A two-helix minibinder against Pedobacter DNA topoisomerase IV

The binder covered a largely hydrophobic surface of DNA topoisomerase IV from Pedobacter, in a sequence that may be just one domain of the protein. A long helical stretch, with charged and polar residues along its edges, formed most of the site, and a short helix and neighbouring loops completed it. All structures and binding effects described here were computed, not measured.

Target sequence: MKILMTALVCGIMACSLGSQAQKLSDNQLKSNIQPIENPVNRLVQLEPVSFEYNKDWSTRLKLGQNKQFGFVAEDLGKVFPELVFTQNKDYPSGKNASKMASVNKVDLEALVPVLVAAMKEQQAEIENLKKEISGLKNAGLADQKQRMQGK

Starting binder: SKKLEKIEKQFKSLSKILEALIKNAKKDDKEKDKDGGDSEKSTKILKMVKKLNKYMIKQLKEIKKES

Predicted complex (target, then binder):
């Protein structure tokens, strides 16, 4: 009985080892990976807004109720056309009938990585400014004729 | 300096966008219940960006005092 129980425990551990997770790498899932370009210059063109959906349409199309925060889809589309997409929604219209409405949707979550890239760019500009200021302090001490203007 | 003024102006614009995304994420959490782990990940990233924003404000204040 002890030998049989020992063999059973080893068998269970072997099954656990064989159940290792299989994961797909990002190289298998993603293609055309590029840096986010000009994140600061693009984001500063946007004006954040608050708004409310029309109450009747919000109920019919199951949109958000009350105050919403975001951007005007047309304005965002001028800067990030890839973040604006059209969604068709069905809603009841009479007894055995339905109609379709076309609603522009904005992918607000996609702006988060753009904002991260913009903050990193701004931090790099702050670091460059610190170096420039430090260089001016050092040059001010020994500087008088190192500028070869006119020479 | 003009570079400091440009950085401050751009930072103010980015801060407005950050606050709007934070407010939107809080609203979506209440209404979207189970609409995905991506919303939860975005909220975590926004909190980290808010900490970076505070750090950048401190750096700009220090540059102003020393310039």
């Amino acid at each position: 009985m002890k030998i049989l129980m020992t063999a059973l425990v080893c068998g269970i551990m072997a099954c656990s080892l064989g159940s290792q997770a299989q994961k797909l790498s990002d190289n298998q899932l993603k293609s055309n990976i590029q840096p986010i370009e000009n994140p600061v210059n693009r984001l500063v063109q946007l004006e954040p807004v608050s708004f409310e959906y029309n109450k009747d349409w919000s109920t019919r199309l199951k949109l958000g109720q009350n105050k919403q925060f975001g951007f005007v889809a047309e304005d965002l589309g001028k800067v990030f056309p890839e973040l604006v997409f059209t969604q068709n929604k069905d809603y009841p219209s009479g007894k055995n009938a339905s109609k379709m409405a076309s609603v522009n949707k904005v992918d607000l979550e996609a702006l988060v990585p753009v904002l991260v890239a913009a903050m990193k760019e701004q931090q790099a500009e702050i670091e460059n400014l610190k170096k420039e200021i430090s260089g001016l302090k050092n040059a001010g001490l020994a500087d008088q004729k190192q500028r070869m203007q006119g020479k | 300096s003009k570079k400091l003024e440009k950085i401050e102006k751009q930072f103010k614009s980015l801060s407005k966008i950050l606050e709007a995304l934070i407010k939107n994420a809080k609203k979506d959490d209440k209404e979207k219940d189970k609409d995905g782990g991506d919303s939860e990940k975005s909220t975590k990233i926004l909190k980290m960006v808010k900490k970076l924003n505070k750090y950048m404000i401190k750096q700009l204040k220090e540059i102003k005092k020393e310039s």

The binder's first helix lay across target V40, L43, V44, P48, F69 and F71. Its second followed the long helix from target E109 to I133. Below, mutated residues belong to the binder, and the residues they touch belong to the target. Each mutant was built on the running best, initially the starting design, and compared with it.

Mutant 1 was F11Y/I17M/V49A. F11 had grazed M119 and Q122, I17 had rested on L43, P48 and F71, and V49 on L115 and M119. Computed binding fell sharply, and no reliable complex emerged. Altering hydrophobic contacts on both helices at once may have loosened the fit.

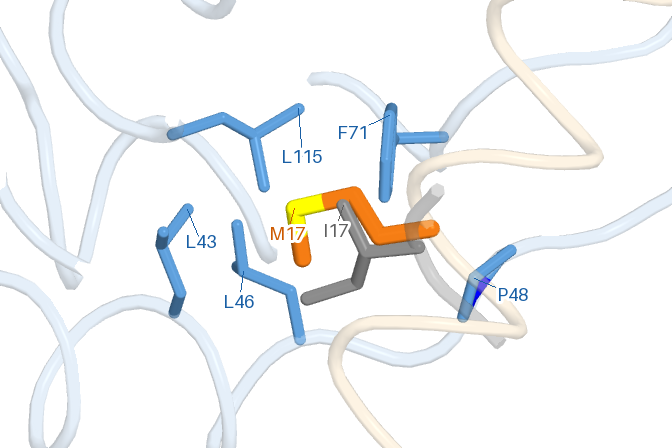
I17M near target L43, P48 and F71, with the old side chain gray, the new one orange and target residues blue. Dashes in these pictures mark polar contacts in a single prediction; the text follows the consensus of the predictions, so the two can differ.

In L18Q/L21F/D38E/L46K, the original L18 touched L115, L21 touched L108 and L111, D38 brushed E109, and binder L46 met V112. Predicted binding was far weaker, with no trustworthy placement. Glutamine and lysine probably made poor partners for nonpolar target residues.

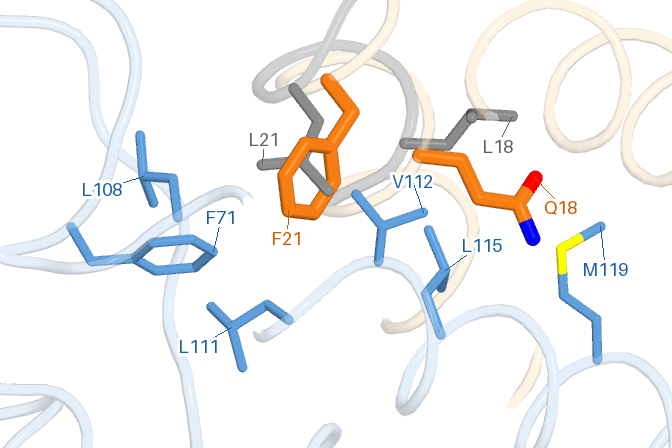
L21F and L18Q beside target L108, L111 and L115.

Q10M/D38N/I45V/L60P changed residues facing V40 and V44 (Q10), E109 (D38, faintly), V112 (I45) and I126 (L60). Computed binding went down a long way. M10 added Q122, but V45 only skimmed V112, N38 and P60 held nothing, and several binder residues lost L115. Proline may have distorted the second helix.

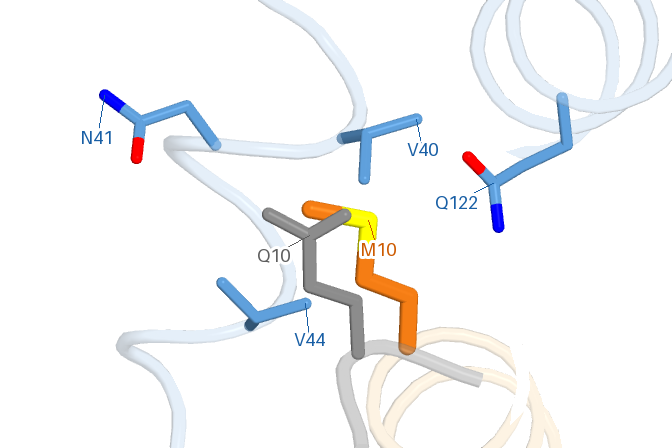
Q10M with target V40, V44 and Q122.

L18Y/L46H/L60Y put rings in place of leucines that had contacted L115, V112 and I126, respectively. The result was much weaker predicted binding. Y18 kept L115, but H46 and Y60 found no lasting partner, suggesting that the rings fitted poorly along the target helix.

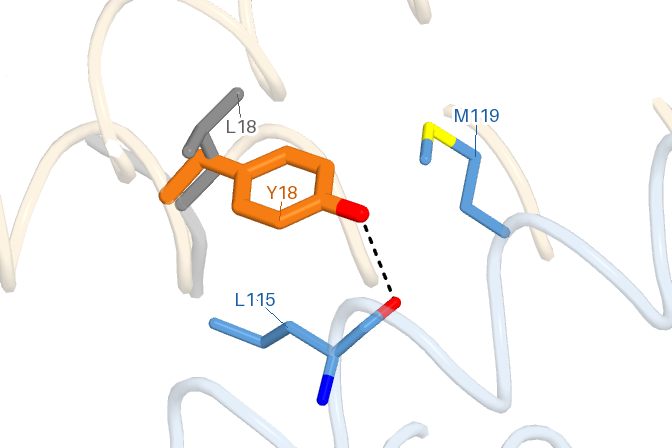
L18Y next to target L115 and M119.

L18M/L21R/K23M/I45S replaced the side chains on L115 (L18), L108 and L111 (L21), F69 (K23) and V112 (I45). Computed binding dropped steeply, leaving no dependable structure. Arginine and serine likely covered the hydrophobic surface poorly.

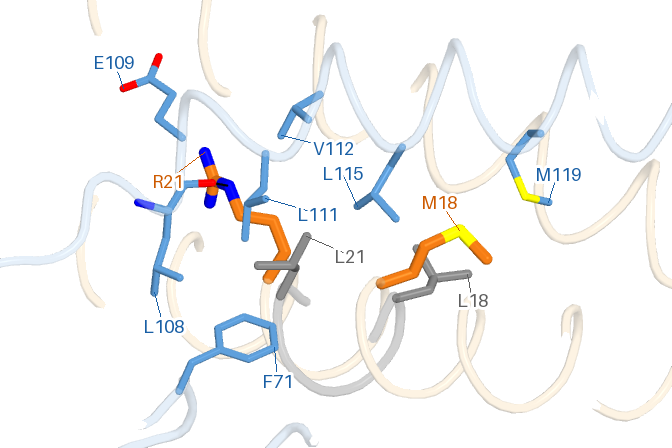
L21R and L18M near target L108, L111 and L115.

Before A20E/S39D/M56A, A20 sat on P48, S39 lightly touched E109, and M56 spanned M119, Q122, Q123 and I126. Predicted binding became far weaker, and the binder could not be placed with confidence. Possible causes were a charge against P48, an acid beside E109, or the gap left by alanine.

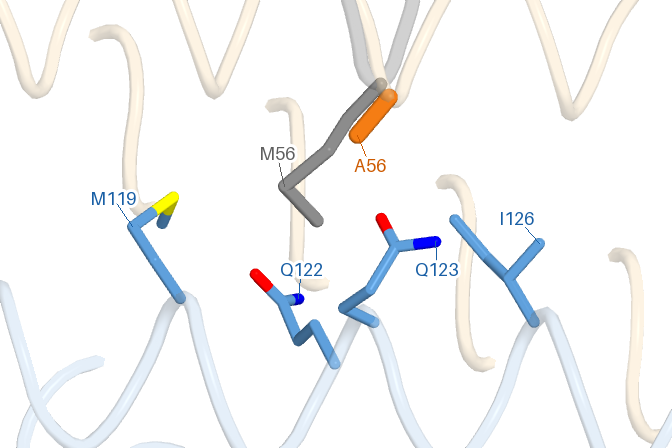
M56A facing target M119, Q122, Q123 and I126.

F11Y/S13F/K23I altered F11, at the fringe of M119 and Q122, along with S13 on V44 and K23 on F69. Computed binding went down. Y11 settled on M119, Q122 and I126, F13 added target L46, and I23 kept F69. However, binder L14 lost L115 and A118, and I17 lost F71, so the added bulk may have shifted the helix.

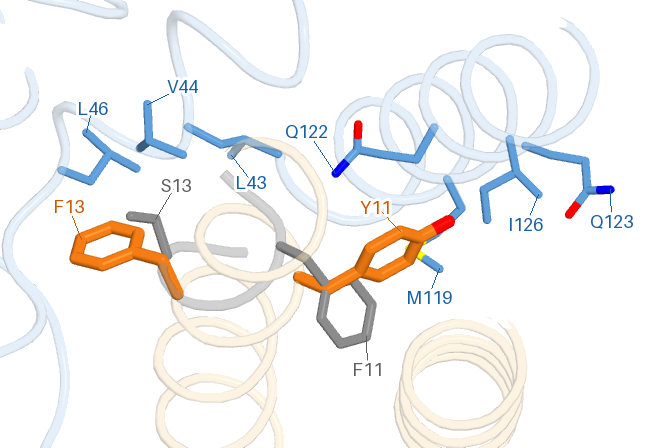
F11Y and S13F with target V44, L46, M119, Q122 and I126.

A20M/K23L/N24H addressed the loops, where A20 touched P48, K23 touched F69, and N24 lay against F69 and L108 while hydrogen bonding to the F69 backbone. Predicted binding was stronger, and this became the running best. M20 reached across P48, F69, G70 and F71, L23 kept F69, and H24 kept L108 without the hydrogen bond. Methionine plausibly filled space that alanine had left open, though no mutation was tested alone.

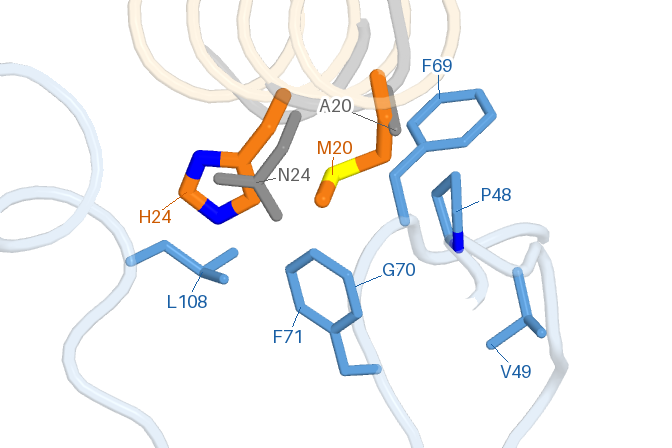
A20M and N24H among target P48, F69, G70, F71 and L108.

In L4V/F11L/K41R/E66L, the old L4 lay on L129, F11 grazed M119 and Q122, K41 had no stable partner, and E66 formed a salt bridge with K137. Computed binding went up, and all four mutations were carried forward. V4 only brushed L129, but L11 rested on Q122, R41 paired with E109, and L66 covered L129, K130 and I133. The new charge pair and hydrophobic cover may have secured opposite ends of the second helix.

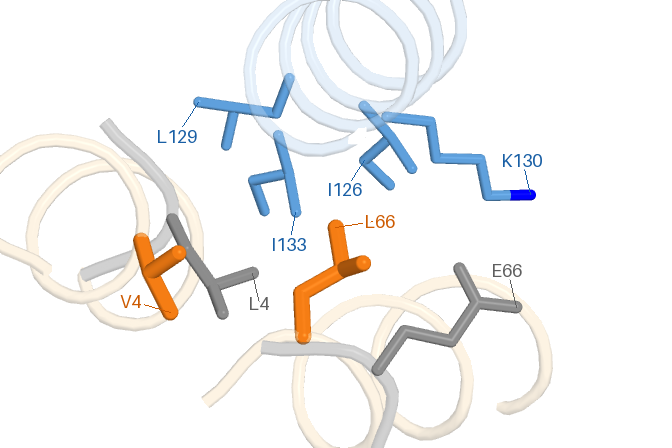
E66L and L4V near target L129, K130 and I133, with the old binder laid onto the new pose.

L14Y/L18A/R41L changed L14, on L43 and M119, L18, on L115, and R41, paired with E109. Predicted binding weakened. Y14 spread to V40, V44, A118 and Q122, but A18 hardly reached L115 and the salt bridge vanished. Those losses may have outweighed tyrosine's wider reach.

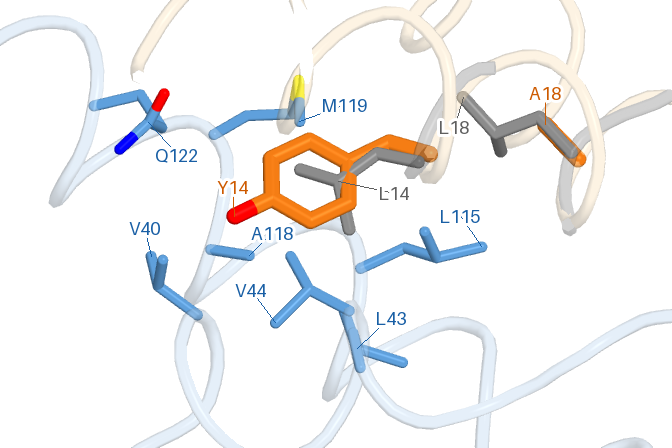
L14Y and L18A with target L43, L115, A118 and M119.

Next came Q10I/I17K/L21N/H24F. Q10 had touched V40 and V44 and hydrogen bonded to Q122, I17 had contacted L43, P48, F71 and L115, L21 had met L108, and H24 both F69 and L108. Computed binding plunged, with no credible pose. Burying lysine and asparagine against nonpolar residues was probably costly.

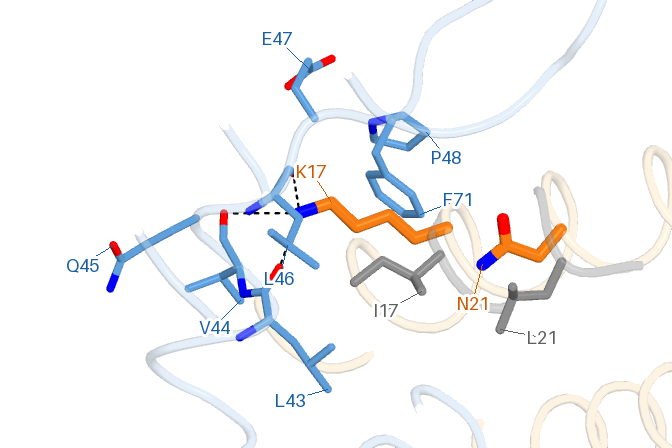
I17K and L21N near target L43, P48 and F71.

S13P/I17L/L21I replaced S13 on V44, I17 in its pocket around L43 and F71, and L21 on L108. Predicted binding was much weaker. P13 kept V44, L17 exchanged L115 for target L46, and I21 left L108, only skimming L111 and L115. Proline may have bent the helix, or side-chain shape may have mattered as well as hydrophobicity.

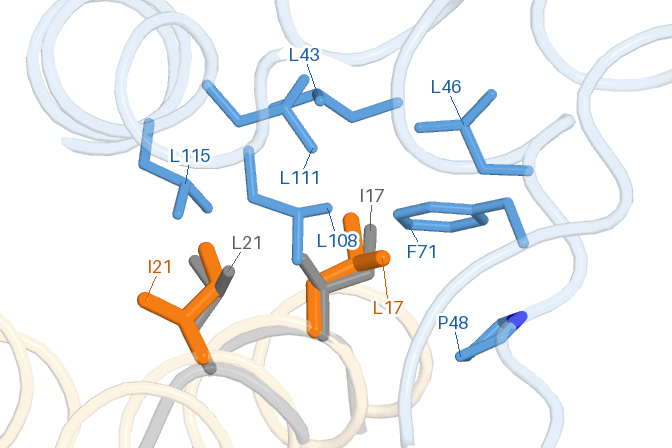
I17L and L21I with target L43, F71, L108 and L115.

I17V/M20Q/Q59E changed the same pocket residue, the methionine across the loops, and Q59, which lay on I126 and hydrogen bonded to Q123 and the M119 backbone. Computed binding went down heavily. V17 barely reached its neighbours. Q20 bonded to the backbone of target V49 and G70 but lost F71 and L108, while E59 gave up its hydrogen bonds and paired with K130 near the like-charged E127. The new polar contacts apparently could not replace what was lost.

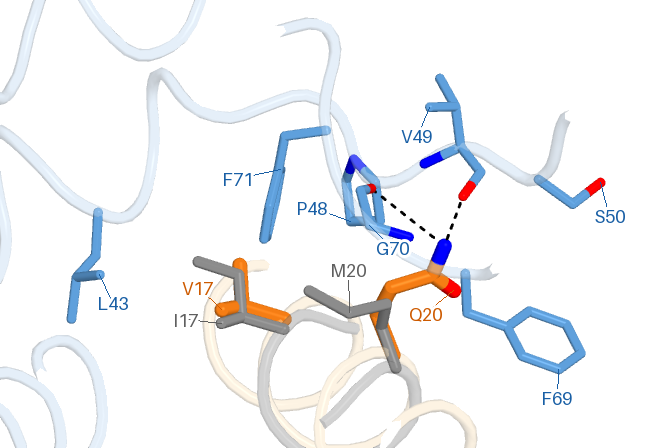
M20Q and I17V beside target P48, V49, G70 and F71.

M20I/L23A/L52A shortened M20, on the loops and L108, L23, on F69, and L52, on V116. Predicted binding was about the same, so the running best stayed. I20 retained P48, F69, G70 and F71, A23 lost contact, and A52 touched L115. Isoleucine seemed an adequate loop cover, and the two leucines looked dispensable in this combination.

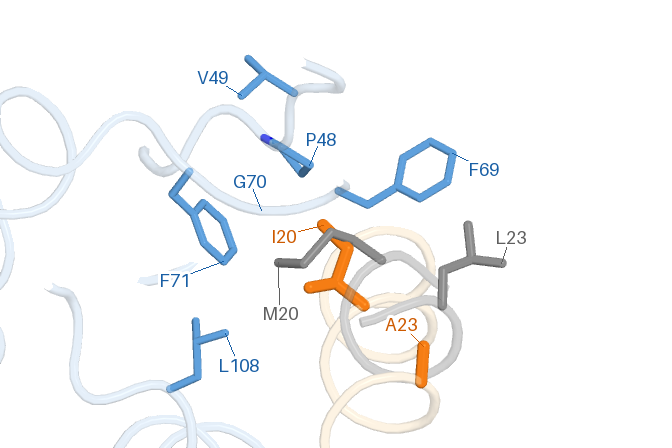
M20I and L23A with target P48, F69, G70 and F71.

L18F/L21N/L23F replaced leucines touching L115, L108 and F69, respectively. A large fall in computed binding followed, with no convincing complex. N21 again offered a polar group to L108, though crowding by either ring could also have contributed.

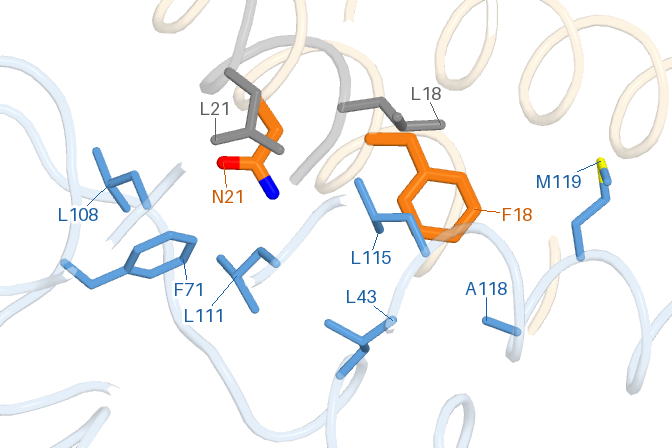
L18F and L21N near target L108, L111 and L115.

In Y55L/E62D/I63L, Y55 had rested on M119 and I63 had grazed L129. E62 had touched I126, hydrogen bonded to Q123 and paired with K130, close to E127. Computed binding hardly changed, and the mutations were not kept. L55 held M119, L63 met I126, and D62 only brushed I126 and K130. The polar contacts of E62 perhaps contributed little overall.

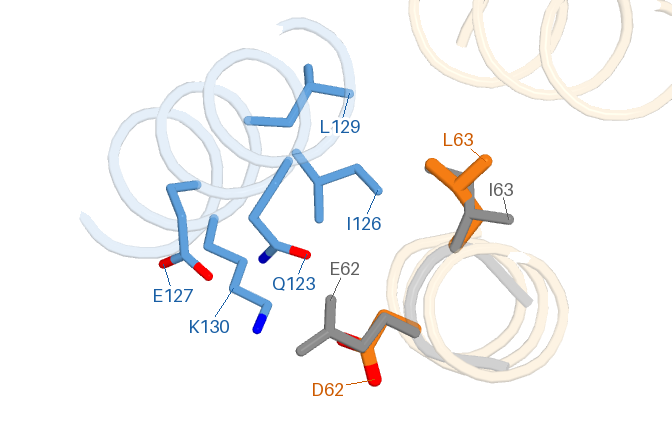
E62D and I63L with target Q123, I126 and K130.

I7T/D28K/M56N changed I7, on E125, D28, without a steady partner, and M56, on M119. Predicted binding grew stronger, giving a new running best. T7 lightly touched Q122, E125, I126 and L129, K28 stayed free, N56 kept M119, and binder L14 gained A118. These contacts did not clearly explain the gain.

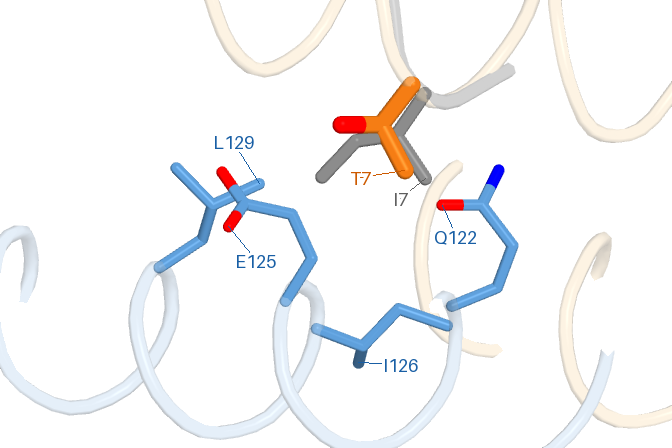
I7T near target Q122, E125, I126 and L129.

That design was the overall best, combining A20M/K23L/N24H, L4V/F11L/K41R/E66L and I7T/D28K/M56N. Its interface was modelled with confidence, and its predicted binding was far stronger than at the start.

Final binder: SKKVEKTEKQLKSLSKILEMLILHAKKKDKEKDKDGGDSERSTKILKMVKKLNKYNIKQLKEIKKLS

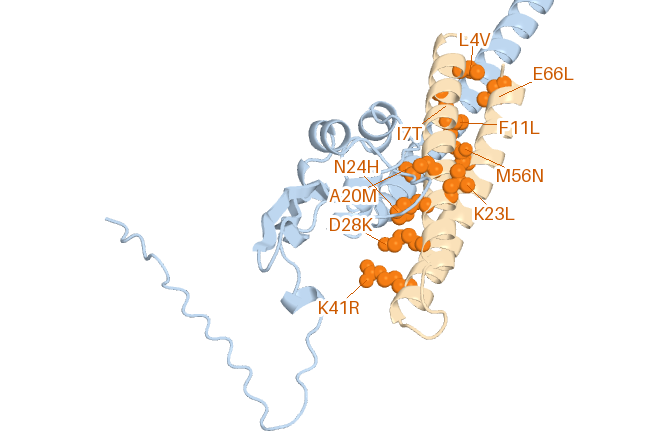
The final complex, with the target pale blue, the binder pale orange and side chains that differ from the start as orange spheres.

The predictions favored a hydrophobic core on the binder's first helix: L14 against target L43 and M119, I17 between L43, P48, F71 and L115, L18 on L115, and L21 on L108. Every mutant altering one of these lost predicted binding, although always alongside other mutations. Binder position 20 suited methionine or isoleucine over the target's loops. On the second helix, the favored design offered arginine at 41 to target E109, glutamine at 59 to Q123, and leucine at 66 to L129 and I133, while positions 23, 52, 55 and 56 tolerated some change. The predictions argued against polar or charged side chains at binder positions 17, 20 and 21, aromatic rings in place of the core leucines, and proline within either helix.